The target is a DUF1801 domain-containing protein from Bacillales.

Target sequence: MNQQVTDYIQNITNESQVEVCKRIRQLIHENIPNVEEQVKYKQAFYSILGKQVCVYFPAKDWINVTLFQAANLEAPAGFFEKSDHADRKTIKIRNGKEFDFDVLAGLFKKLGEAQ

Starting nanobody, numbered sequentially rather than by an antibody scheme: QVQLVESGGGLVQPGGSLRLSCAASGFTAEEIRNYKMGWFRQAPGQGLEAVAAIYIIVDYSYYADSVKGRFTISRDNSKNTLYLQMNSLRAEDTAVYYCAAGKPVGSSSPRYFDYWGQGTLVTVSS

All structures and binding effects described here are computed predictions, not measurements.

Which direction does predicted binding move with p.Val58Ile/p.Val105Lys in the binder?

Upward, and this variant becomes the baseline, the design on which further mutations are made and judged. In CDR2, residue 58 keeps its contact with target Gly106 and trades Leu107 for Val103. In CDR3, residue 105 only grazes target Glu98, Phe99 and Asp100, before and after. Target Asp102 gains packing from binder Tyr62 but loses a hydrogen bond from Tyr55. Because the mutations arrive together, neither can take the credit.

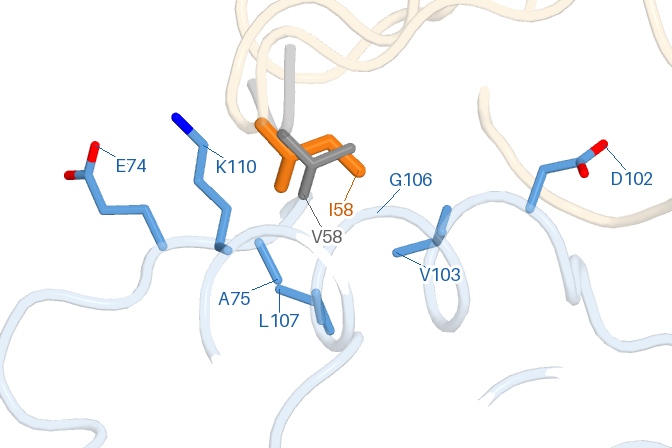
The site of p.Val58Ile, with the old side chain gray, the new one orange and target residues, including Val103, Gly106 and Leu107, blue. In every panel, a dashed line is a polar contact in that particular model; the text follows the consensus of the predictions, so the two can differ.

Imagine a binder that differs from the baseline only by p.Arg33Asn. How does its modelled affinity compare?

It is lower, so Arg33 stays. This CDR1 arginine forms a salt bridge with target Glu74, whereas the shorter, neutral asparagine finds no lasting contact. Binder Tyr55 regains its hydrogen bond to target Asp102, but that apparently cannot replace the charge pair.

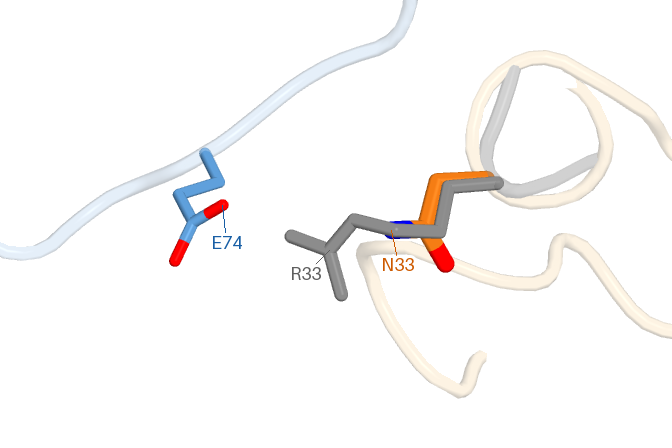
The mutation p.Arg33Asn beside target Glu74.

Is p.Tyr55Ile predicted to favor or disfavor binding?

It favors binding and joins the baseline. Tyr55 in CDR2 hydrogen-bonds to target Asp100 and lies against Asp100, Asp102 and Val103; isoleucine keeps only the last two contacts. Meanwhile, binder Ile58 reaches target Leu107 and Lys110, and binder Tyr62 gains a hydrogen bond to Asp102 as Tyr60 loses touch with it. A compact hydrophobic side chain may let the loop settle better against the target helix.

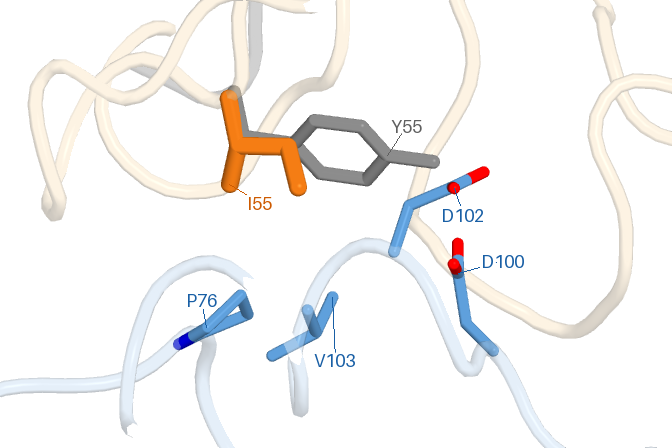
The mutation p.Tyr55Ile with target Pro76, Asp100, Asp102 and Val103.

Where does p.Ser109Gly take computed binding?

Nowhere; it stays about level, and the baseline keeps serine. Neither residue at this CDR3 position holds a contact with the target, so removing the hydroxyl group seems to cost little.

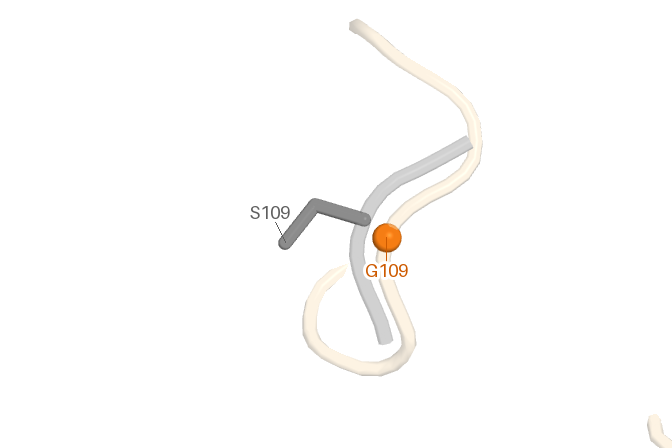
The site of p.Ser109Gly, with no target residue near enough to draw.

Suppose the only change is p.Lys105Arg. What affinity is expected?

A comparable one, so Lys105 remains. Both side chains are long and positive, and both merely brush target Glu98, Phe99 and Asp100. Arginine makes no firmer contact with this acidic loop.

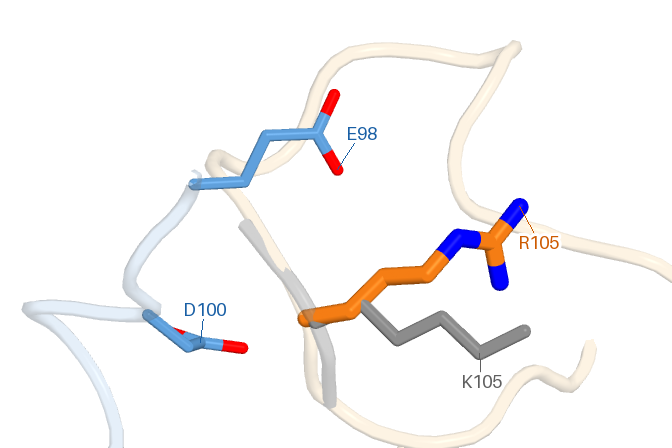
The mutation p.Lys105Arg near target Glu98 and Asp100.

Does p.Lys36Arg help or hinder predicted binding?

It does neither and is not kept. In the current baseline, Lys36 of CDR1 forms salt bridges with both target Asp100 and Asp102. Arginine pairs only with Asp100, and binder Pro104 loses its packing against that residue. Preserving one charge pair may be enough here.

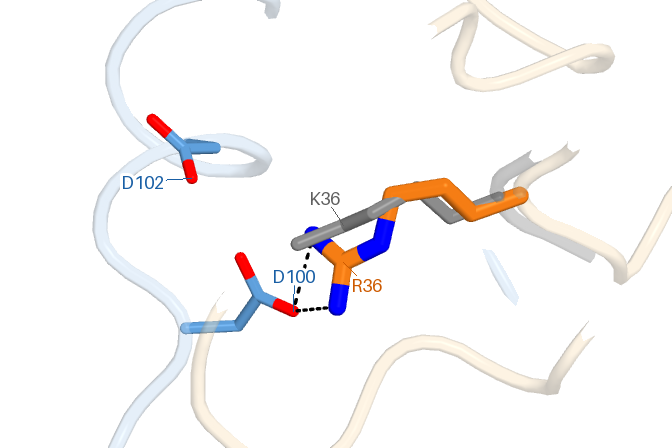
The mutation p.Lys36Arg with target Asp100 and Asp102.

Which way does modelled binding shift with p.Ser108Arg?

Upward, giving a new baseline. Serine in CDR3 hydrogen-bonds to target Asp102, and arginine replaces that bond with a salt bridge, which plausibly suits this acidic patch better. Binder Tyr60 also regains its packing on Asp102. The gain comes even though binder Tyr62 loses its hydrogen bond there and Ile58 lets go of target Leu107 and Lys110.

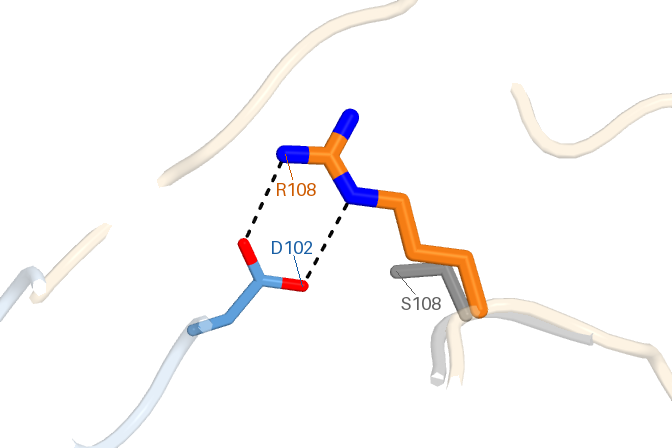
The mutation p.Ser108Arg beside target Asp102.

Picture the baseline with p.Asp114Lys alone. How does its predicted affinity compare?

It is roughly unchanged, and Asp114 stays. This CDR3 position has no persistent target contact with either charge. Adding positive charge without a partner appears to offer little, even against an acidic site.

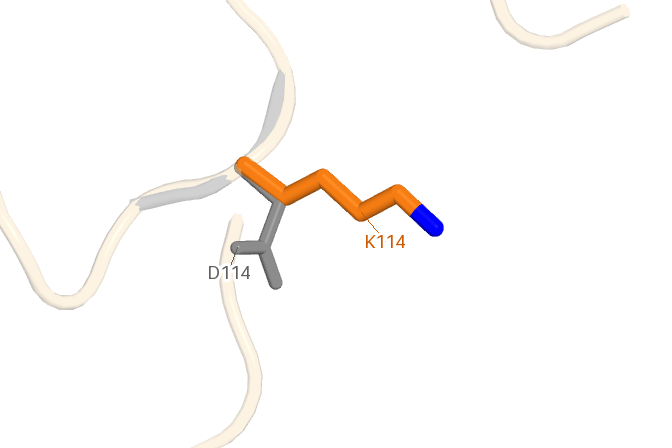
The site of p.Asp114Lys, with no target residue close enough to show.

Does p.Arg108Ser/p.Asp114Lys favor or disfavor computed binding?

It disfavors binding, and the baseline stands. The salt bridge from binder residue 108 to target Asp102 dwindles to a glancing contact, while residue 114 remains unengaged. Asp102 picks up a salt bridge from binder Lys36 and a hydrogen bond from Tyr62, but loses packing from Tyr60. Since p.Asp114Lys alone makes little difference, losing Arg108 is the likely cause.

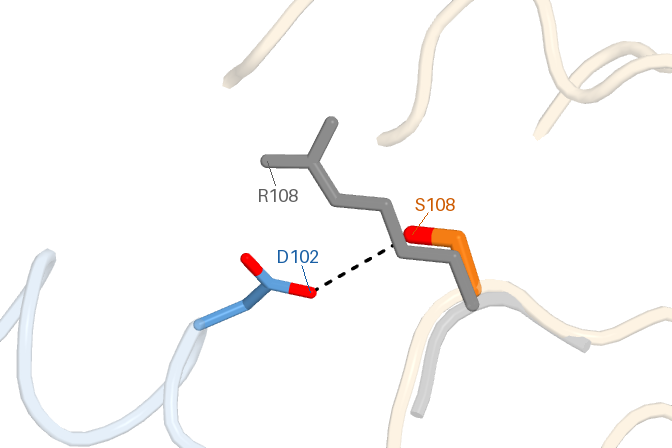
The mutation p.Arg108Ser next to target Asp102.

In which direction does p.Tyr60Arg/p.Gly106Met move predicted binding?

Steeply downward, so both mutations are dropped. Tyr60 in CDR2 lies across target Asp102, Ala105, Gly106 and Lys109. Arginine retains only Ala105 and Gly106, adding a hydrogen bond to target Asn31. The binder's own Gly106, in CDR3, skims target residues 98 to 100, and methionine there rests against Glu98 and Phe99. Losing the aromatic ring, losing glycine's backbone freedom, or both could outweigh the new contacts.

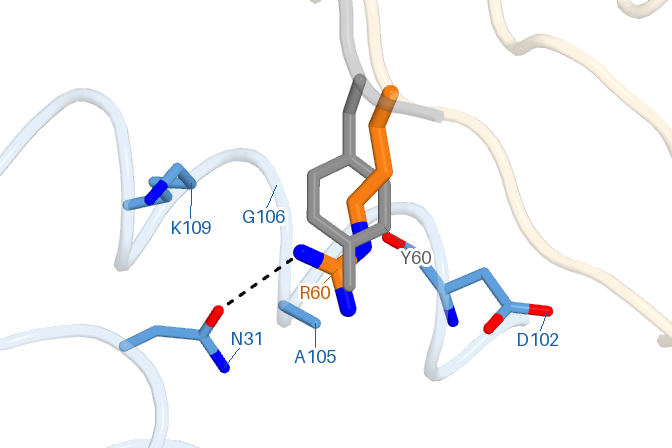
The mutation p.Tyr60Arg among target Asn31, Asp102, Ala105, Gly106 and Lys109.

If a variant differs only by p.Ile57Val, what happens to its expected affinity?

It stays about the same, and Ile57 is retained. Both branched side chains at this CDR2 position sit against the target loop at Glu74, Ala75 and Pro76, so isoleucine's extra carbon seems dispensable.

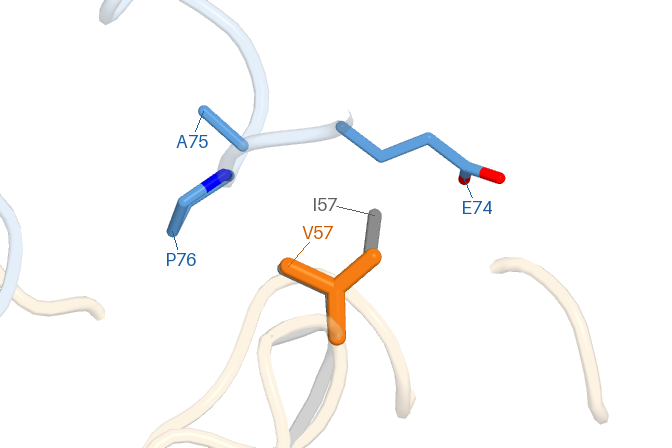
The mutation p.Ile57Val with target Glu74, Ala75 and Pro76.

Is p.Tyr62Lys expected to strengthen or weaken binding?

It weakens binding and is not adopted. The CDR2 tyrosine rests against target Asp102, while lysine forms a salt bridge with it. Binder Arg108 already pairs with that aspartate, so another positive charge may add too little to repay the loss of the ring.

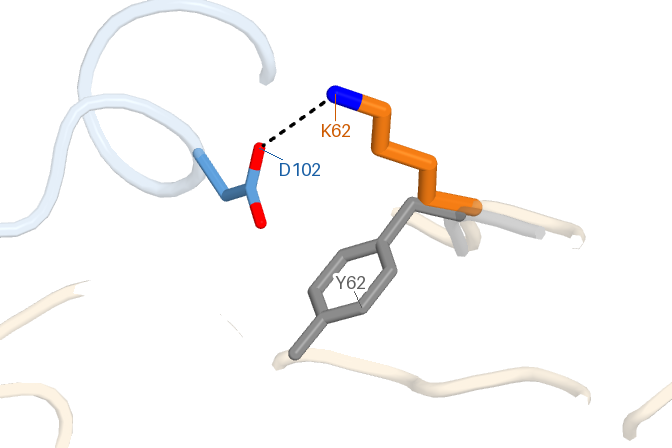
The mutation p.Tyr62Lys beside target Asp102.

Where does modelled binding go with p.Tyr60Val/p.Gly106Leu?

Far downward, leaving the baseline as it is. Of the tyrosine's four target contacts, valine keeps only Gly106, while adding Lys110. Binder Leu106 has no stable contact where glycine had faint ones, and binder Ile58 loses target Val103. Both variants that replace binder Tyr60 and Gly106 together fare badly, but neither reveals which position matters more.

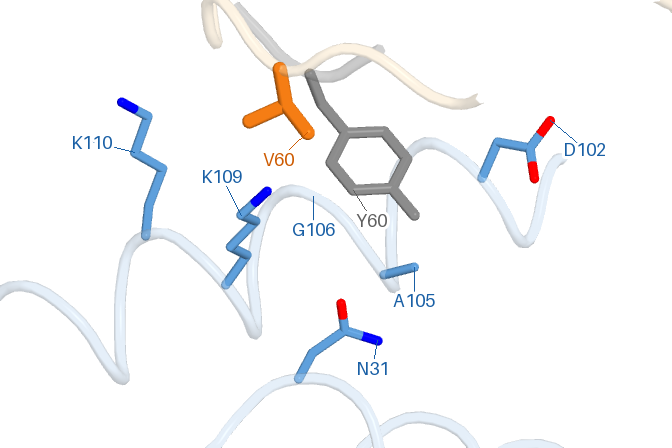
The mutation p.Tyr60Val with target residues including Asp102, Ala105, Gly106, Lys109 and Lys110.

Consider the baseline with only the reversion p.Ile58Val. How does its computed affinity compare?

It is similar, so Ile58 remains. Valine touches target Gly106 and Leu107 instead of Val103 and Gly106, and binder Tyr60 loses contact with target Lys109. This hints that Lys105 contributes to the first variant's gain, although the surrounding residues now differ and its faint contacts do not explain such an effect.

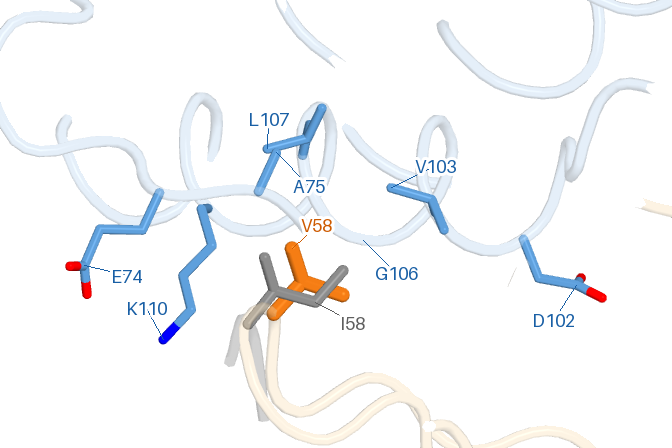
The mutation p.Ile58Val with target residues including Val103, Gly106 and Leu107.

Does p.Tyr112Pro favor or disfavor predicted binding?

It strongly disfavors binding and is discarded. Tyr112 in CDR3 both hydrogen-bonds to target Glu98 and lies against it, whereas proline does neither and may also distort the loop. Binder Tyr60 loses contact with target Asp102 as well. New contacts from binder Lys36 to Asp102, and from Ile58 to target Leu107 and Lys110, do not compensate.

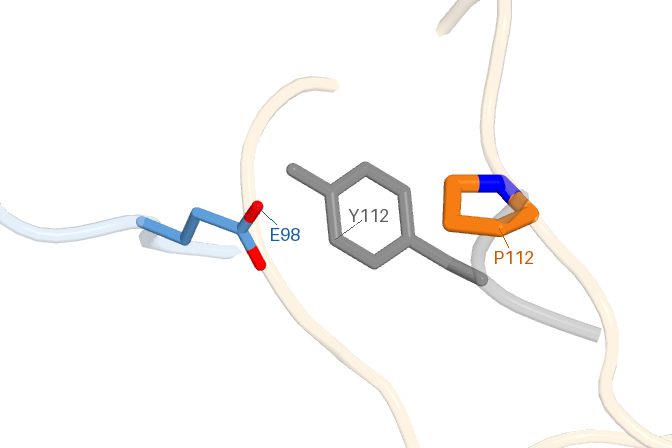
The mutation p.Tyr112Pro beside target Glu98.

The best design overall carries p.Tyr55Ile/p.Val58Ile/p.Val105Lys/p.Ser108Arg. It is predicted to bind far better than the starting nanobody, and its interface is modelled with confidence.

Final sequence: QVQLVESGGGLVQPGGSLRLSCAASGFTAEEIRNYKMGWFRQAPGQGLEAVAAIIIIIDYSYYADSVKGRFTISRDNSKNTLYLQMNSLRAEDTAVYYCAAGKPKGSRSPRYFDYWGQGTLVTVSS

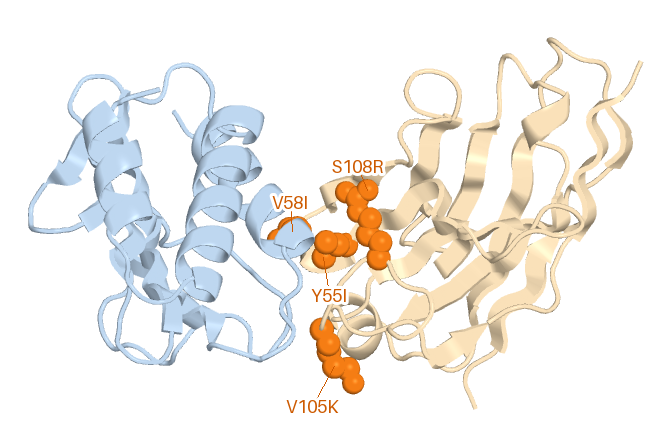
The whole final complex, with the target pale blue, the binder pale orange and side chains that differ from the start as orange spheres.

Against this target, the predictions favor positive side chains that reach specific acidic partners: binder Arg33 for target Glu74, lysine or arginine at 36 for Asp100, and Arg108 for Asp102. They also favor compact hydrophobic residues in CDR2, with isoleucine at 55 against target Asp102 and Val103, and either isoleucine or valine at 57 and 58. Binder tyrosines supply further packing: Tyr60 along the target helix, Tyr62 on Asp102 and Tyr112 on Glu98, where it also forms a hydrogen bond. Binder Asn34 bonds to the backbone of target Ala77, and binder Pro104 sits against Pro76, Asp100 and Val103, though neither is tested by mutation.

The predictions argue against removing the salt bridges from binder positions 33 and 108, putting proline at 112, or replacing Tyr60 and Gly106 together. Extra positive charge is no general remedy: it brings no computed gain at 114, away from the target, and lowers predicted binding when it displaces the ring at 62.